The binder, an antibody Fv, covers a patch of helices and loops on a Desulfuromonas protein, type II secretion system protein GspE N-terminal domain-containing protein. All structures and binding effects here are predicted, not measured.

Target: MECSRQCLRFGELALKMGYITPEQLSTALARQEQDNRSNHHRVLGLILYDEGWMTTTQIEQVLKGVFLLPEADVSVR

Starting design: VH: EVQLVESGGGLVQPGGSLRLSCAASGFTFSDYIMSWVRQAPGKGPEWVANIHEHGDLTHYVDSVKGRFTISRDNAKNSLYLQMNSLRAEDTAVYYCARTEIRSNSFAYWGQGTLVTVSS VL: DIQMTQSPSSLSASVGDRVTVTCRASEFIDSFLNWYQQKPGKAPKVLIYAASKLQSGVPSRFSGSGSGTDFTLTISSLQPEDFATYYCQQAYNRPYTFGQGTKLEIK

Predicted starting complex, target first:
């Protein structure tokens, strides 16, 4: 099961805001895929929180960015 | 200046209990994951447990699960470790450590408190 | 659990020497590796995080390299205050495990 469009937008914005590194995003996505294969589904933000890579405040800031301007970041895909 | 001060260590018999405390200052305590890290004589450090900034999520090394409980009181800037059913192999200096966001490194440590479990 | 093996267990060196210590993980840890210095009676002090990033306040003679399973800490010109025990620590998976240490002694 692949990361959804909203999941990828969350990850991309978290990178742009400097809250995570590319390596952390890649690792979190791989762990999400492993969870999905074992029928233990976790959203990306929960994985990043569980691993200590993002705080709840940072997750909220990213979520606000995704919900407020969801189409602007994908116009050049 | 970040400061972490542990207390509550001592000599205890196997099967006994101790409660460690850590007083934090010089930073916003509620913004950080906090950890207990222990070091047995002549050995490397061992991460024991952590607790997320709101106390909602905890993790433990397997050897202490069911015996140790990490907790925090953000109003008092304090971290705790309740240690029950102590064993000889729990003998160590116990450090309170701030867990750095993203790296999960321990950039700030207290002075440590010694726990000795001996008959 | 991810086992961290350091080499050598100890070494002797002189002030001014270039010193290299290594750390090997039992499985892939990407770049999620931290290096610490510890002096007797003191808590460990972080030197390097994320394999190669220098902690604020740490002298530039310390550097880290590696990714995957093999990592190196280098001290380019040893100073008297650098005689200590050095530990690596992986931050890839819980439990966050440390190596057994490398003791650096004055020759």
């Amino acid at each position: 099961m692949e990361c959804s469009r909203q999941c990828l937008r969350f990850g991309e914005l978290a990178l742009k805001m400097g809250y995570i590194t590319p390596e952390q995003l890649s690792t979190a996505l791989a762990r999400q895929e492993q969870d999905n294969r074992s029928n233990h589904h976790r959203v990306l933000g929960l994985i990043l929180y569980d691993e200590g890579w993002m705080t709840t405040t940072q997750i909220e800031q990213v979520l606000k960015g995704v919900f407020l301007l969801p189409e602007a970041d994908v116009s050049v895909r | 200046e970040v400061q972490l001060v542990e207390s509550g260590g001592g000599l205890v018999q196997p099967g006994g209990s101790l409660r460690l405390s850590c007083a934090a200052s010089g930073f916003t305590f509620s913004d950080y994951i906090m950890s207990w890290v222990r070091q047995a004589p002549g050995k490397g450090p061992e991460w024991v447990a952590n607790i997320h900034e709101h106390g909602d999520l905890t993790h433990y090394v397997d050897s202490v699960k069911g015996r140790f409980t990490i907790s925090r009181d953000n109003a008092k800037n304090s971290l705790y470790l309740q240690m029950n059913s102590l064993r000889a192999e729990d003998t160590a200096v116990y450090y309170c450590a701030r867990t750095e966001i993203r790296s999960n490194s321990f950039a700030y440590w207290g002075q440590g408190t010694l726990v000795t479990v001996s008959s | 659990d991810i086992q961290m093996t350091q080499s050598p267990s100890s070494l002797s060196a002189s002030v001014g020497d270039r010193v290299t210590v290594t750390c090997r993980a039992s499985e892939f840890i990407d770049s999620f590796l931290n290096w610490y210095q510890q002096k007797p009676g003191k808590a460990p002090k972080v030197l390097i995080y994320a394999a190669s990033k220098l902690q604020s306040g740490v002298p530039s003679r310390f550097s880290g390299s590696g990714s995957g399973t093999d990592f190196t800490l280098t001290i380019s010109s040893l100073q008297p205050e650098d005689f200590a025990t050095y530990y690596c620590q992986q931050a890839y998976n819980r439990p966050y495990t440390f190596g057994q240490g490398t003791k650096l002694e004055i020759k």

Binder residues carry H: (heavy) or L: (light), and target residues have no prefix. Numbering runs sequentially along each chain.

## Candidate 1

Problem: In what direction, if any, would H:R102T/L:R94T move binding?

Solution: Downward, by prediction. In the starting design, H:Arg102 hydrogen-bonds to the Gly18 backbone, and L:Arg94 forms salt bridges with Asp50 and Glu51. Short, neutral threonines probably replace neither, and no reliable pose emerges.

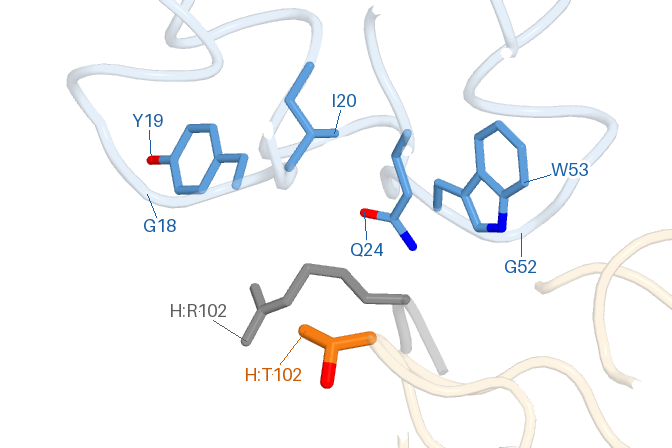
H:R102T overlaid near Gly18 and Gln24, with the old side chain gray, the new orange and target residues blue. Dashes in these pictures mark polar contacts in a single prediction; the discussion ignores those that don't recur across predictions.

## Candidate 2

Problem: Judge L:F32T/L:R94Y: does binding drop?

Solution: Yes, predicted binding drops. L:Phe32 lies against Glu23, Gln24, Thr27 and Trp53. The new placement is uncertain, but threonine offers less surface, and tyrosine lacks arginine's charge.

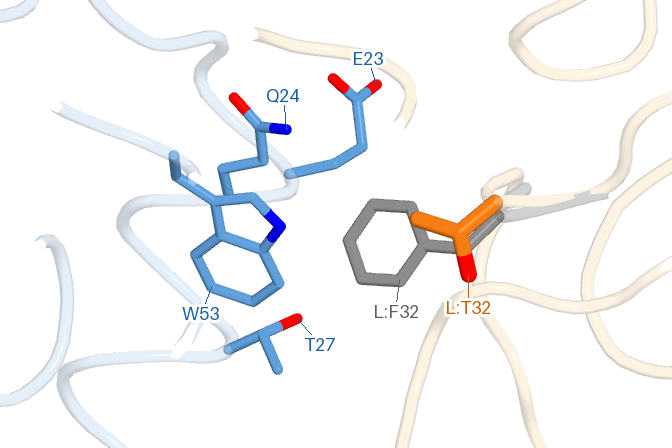
L:F32T overlaid near Glu23, Gln24, Thr27 and Trp53.

## Candidate 3

Problem: Is H:R102Y/L:R94E harmful or helpful to the complex?

Solution: Harmful, in the model. Both arginines go, and no dependable pose remains. Glutamate facing Asp50 and Glu51 would plausibly turn attraction into repulsion.

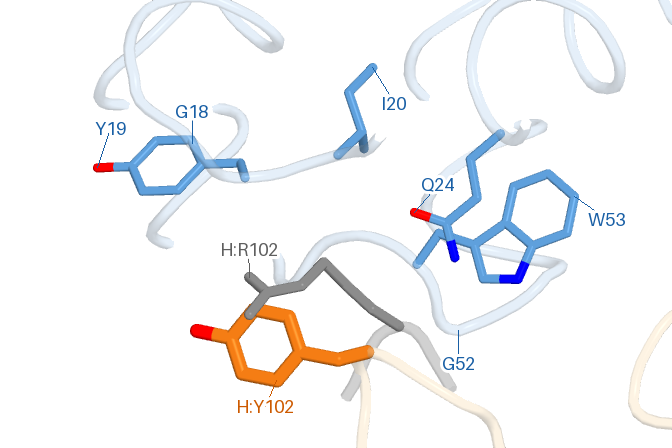
H:R102Y overlaid near Gly18, Tyr19 and Gln24.

## Candidate 4

Problem: Does H:S103D/L:R94Y undermine what the running best does well?

Solution: Yes, it is predicted to. H:Ser103 has no steady contact to lose, which casts suspicion on removing L:Arg94. With two swaps and an unresolved pose, the aspartate could also be responsible.

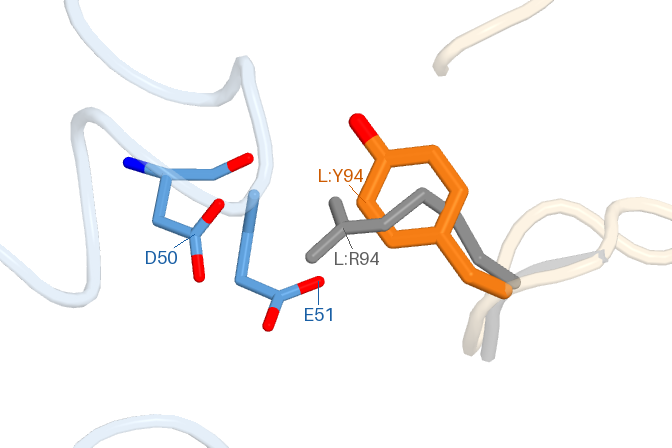
L:R94Y overlaid near Asp50 and Glu51.

## Candidate 5

Problem: Predict the effect of H:H52Q on complex formation.

Solution: Complex formation is predicted to be disfavoured. H:His52 rests against Tyr49 and Asp50 and hydrogen-bonds to their backbones. Flexible glutamine may not reproduce that fit in these surroundings, though its placement is uncertain.

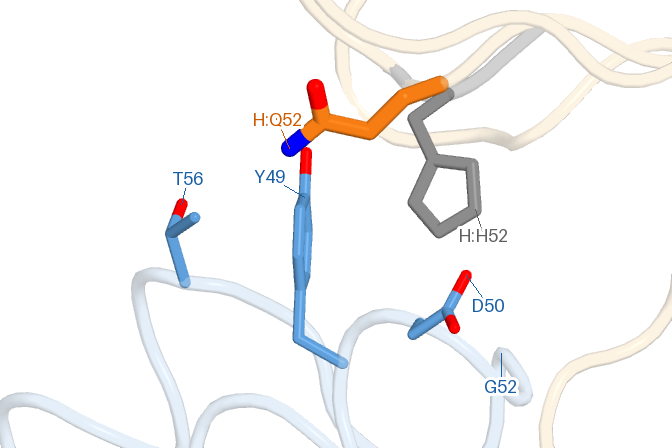
H:H52Q overlaid near Tyr49 and Asp50.

## Candidate 6

Problem: Does H:H52V/H:R102I weaken or strengthen the association?

Solution: It weakens the computed association. Neither hydrocarbon side chain can supply the hydrogen bonds that histidine and arginine make to the target backbone, which may explain why no clear pose appears.

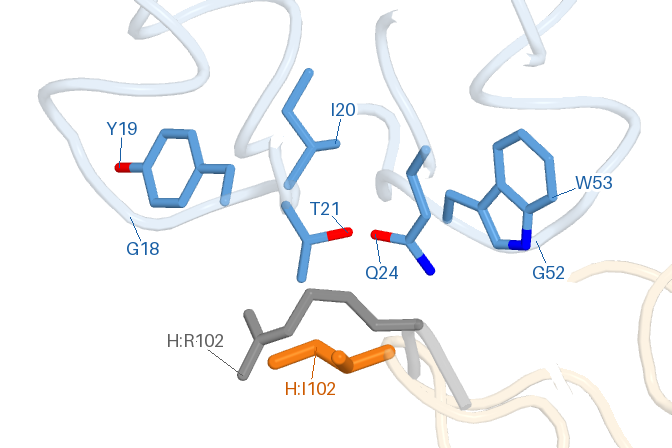
H:R102I overlaid near Gly18, Tyr19 and Gln24.

## Candidate 7

Problem: Which way, if any, would H:R102L/L:Y92R move binding?

Solution: The prediction points downward. Leucine's side chain cannot hydrogen-bond to Gly18, and the L:Tyr92 ring no longer covers Thr27. Either loss could matter, and the new contacts are unresolved.

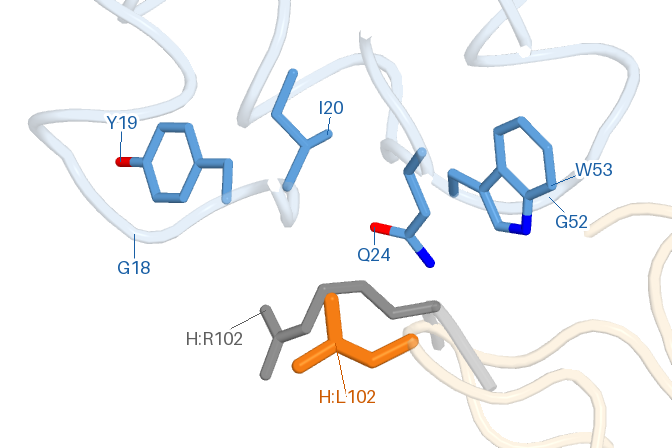
H:R102L near Gly18, Tyr19 and Gln24.

## Candidate 8

Problem: Judge H:E53M/H:R102Y: does binding drop?

Solution: Yes, modelled binding falls, without a trustworthy pose. H:Glu53 only grazes Tyr49, Thr55 and Thr56, so losing H:Arg102 is the likelier cause. The starting design remains the running best.

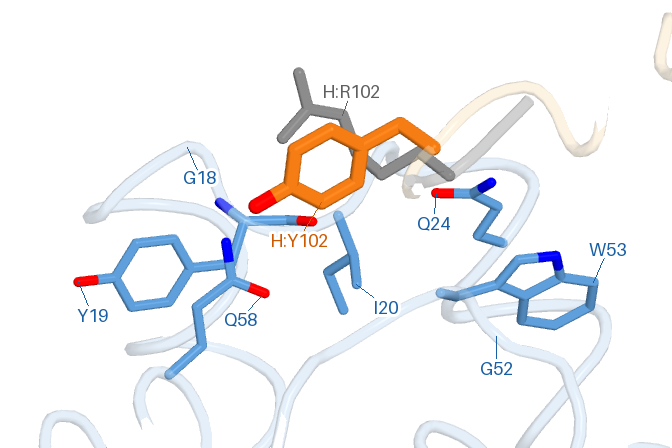
H:R102Y overlaid near Gly18, Gln24 and Trp53.

## Candidate 9

Problem: Is H:E53D/H:I101V harmful or helpful?

Solution: Helpful, by prediction. Where glutamate made only slight contact, the shorter H:Asp53 packs against Thr55 and hydrogen-bonds to both the side chain and backbone of Thr56. H:Val101 trades isoleucine's Thr55 contact for Gly52 and Trp53, and its backbone bonds to Gln24.

Nearby, L:Tyr96 gains a hydrogen bond to the Glu51 backbone, while H:His54 and H:His59 lose theirs to Thr56 and Asp50. The shorter side chains may let the interface reseat, though neither can be credited alone. Both enter the running best.

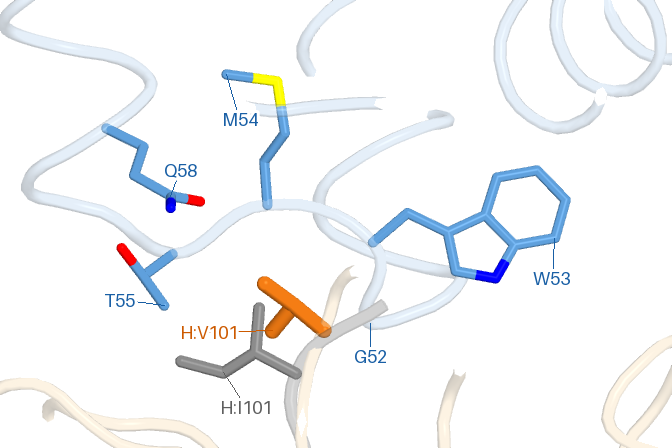
H:I101V near Gly52, Trp53 and Thr55.

## Candidate 10

Problem: Does H:V101S/H:N104T undermine the running best?

Solution: No, it is predicted to build on it. H:Ser101 keeps the backbone bond to Gln24 and the Trp53 contact, but loses Gly52. H:Thr104 gives up asparagine's bond to the Glu51 backbone and just brushes Trp53. These contacts do not explain the gain. Both swaps carry forward.

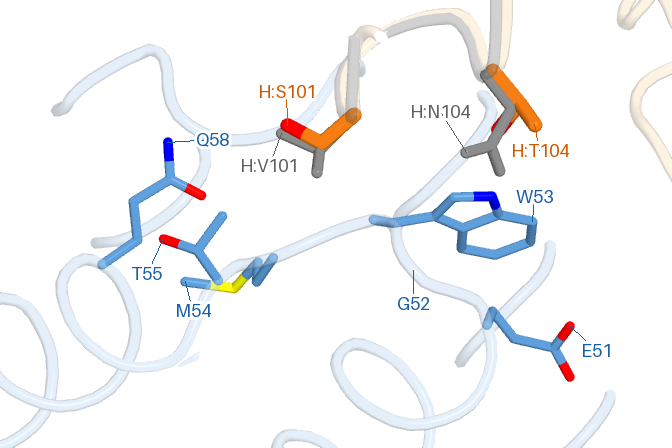
H:V101S/H:N104T near Glu51, Gly52 and Trp53.

## Candidate 11

Problem: Predict the effect of H:I33D/L:D30E on complex formation.

Solution: It is predicted to be strongly disfavoured. H:Ile33 packs against Gly52, whereas L:Asp30 scarcely reaches Glu23 and Thr27. No firm pose results, but burying a charge against Gly52 seems costlier than lengthening a peripheral acid.

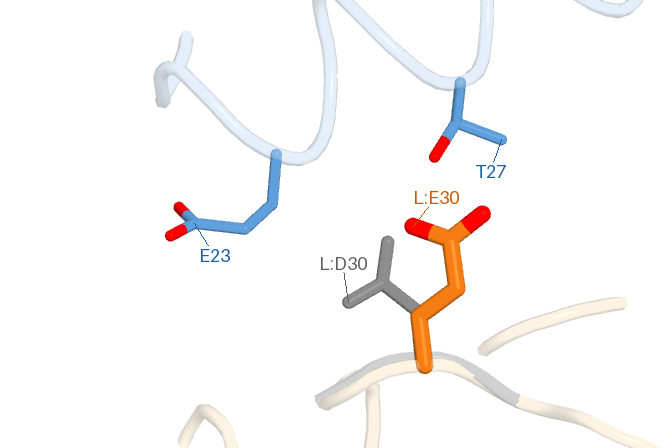
L:D30E overlaid near Glu23 and Thr27.

## Candidate 12

Problem: Does H:H52Q weaken or strengthen the association of the current running best?

Solution: It strengthens the predicted association and is kept. Histidine here bonds only to the Tyr49 backbone, while glutamine bonds to the backbones of both Tyr49 and Met54, giving up packing against Asp50. H:Asp53 adds a bond to the Thr57 backbone, and H:Ile33 reaches Thr55.

The same swap fares worse in candidate 5. The intervening changes at H:53, H:101 and H:104 presumably position glutamine to bridge the two backbone sites, so a swap's value depends on its context.

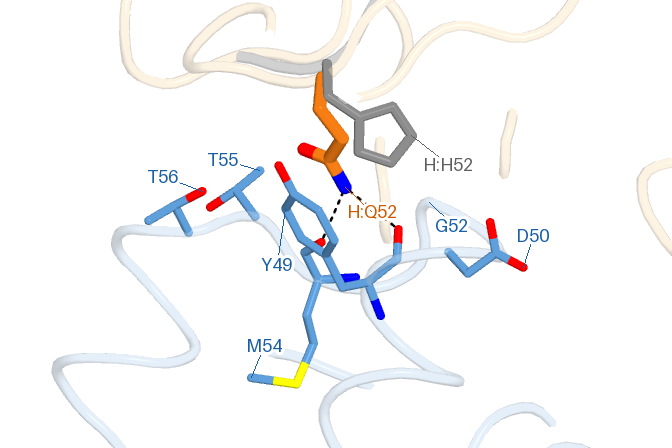
H:H52Q near Tyr49, Asp50 and Met54.

## Candidate 13

Problem: In what direction would H:Q52F/H:H59Y move binding?

Solution: Sharply downward, in the model. Phenylalanine cannot make glutamine's two hydrogen bonds and may crowd the site. H:His59 has only a faint contact with Asp50, but without a credible pose, tyrosine's share is unknown.

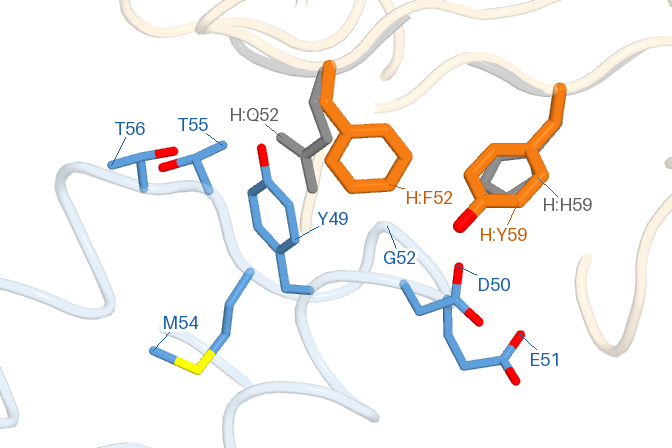
H:Q52F/H:H59Y overlaid near Tyr49, Asp50 and Met54.

## Candidate 14

Problem: Judge H:S103T/L:A91W: does binding drop?

Solution: Yes, computed binding drops. L:Trp91 presses against Gln24 and Trp53, where alanine only skims Trp53. H:Thr103, like serine, hardly meets Gln24. The added packing does not explain the decline, though the bulky ring may strain its neighbours.

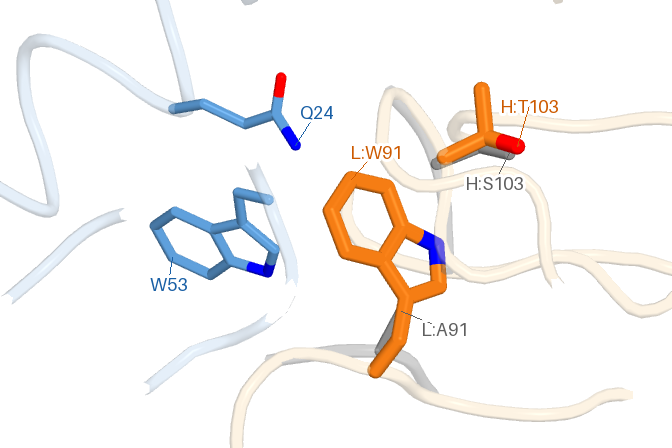
L:A91W/H:S103T near Gln24 and Trp53.

## Candidate 15

Problem: Is H:D53I/L:Y92M harmful or helpful?

Solution: It is predicted to be very harmful. Isoleucine cannot accept the hydrogen bonds H:Asp53 receives from Thr56 and Thr57, and methionine replaces the ring against Thr27. The pose is undetermined, and both losses may contribute.

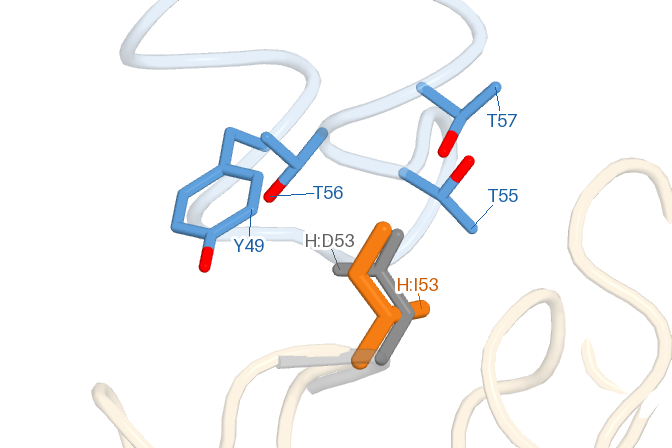
H:D53I overlaid near Thr55, Thr56 and Thr57.

## What the target wants

The best design is candidate 12, carrying H:H52Q/H:E53D/H:I101S/H:N104T with an unchanged light chain. Its modelled interface is confident, and it is predicted to bind far better than the start.

Final design: VH: EVQLVESGGGLVQPGGSLRLSCAASGFTFSDYIMSWVRQAPGKGPEWVANIQDHGDLTHYVDSVKGRFTISRDNAKNSLYLQMNSLRAEDTAVYYCARTESRSTSFAYWGQGTLVTVSS VL: DIQMTQSPSSLSASVGDRVTVTCRASEFIDSFLNWYQQKPGKAPKVLIYAASKLQSGVPSRFSGSGSGTDFTLTISSLQPEDFATYYCQQAYNRPYTFGQGTKLEIK

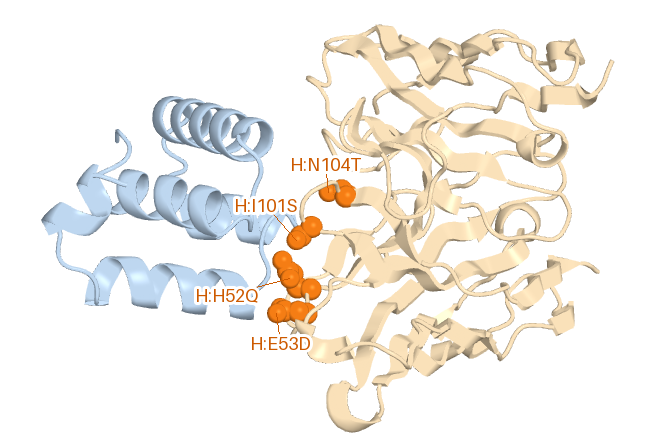
The final complex, with the target pale blue, the binder pale orange and changed side chains as orange spheres.

The predictions favour polar groups that meet the target's exposed backbone: a short acid at H:53 for Thr56 and Thr57, and arginine at H:102 for Gly18. Glutamine at H:52 bridges Tyr49 and Met54, but helps only in the context of H:Asp53, H:Ser101 and H:Thr104.

They also favour a positive charge at L:94 facing Glu51, aromatic rings at L:32 and L:92 along the helix bearing Thr27, a hydrophobic side chain at H:33 over Gly52 and Thr55, and a small one at H:101 beside Trp53.

They argue against replacing either arginine, putting hydrophobic side chains at H:52 or H:53, burying charge at H:33, or adding bulk at L:91. These warnings come from paired swaps, so each position's share remains an inference.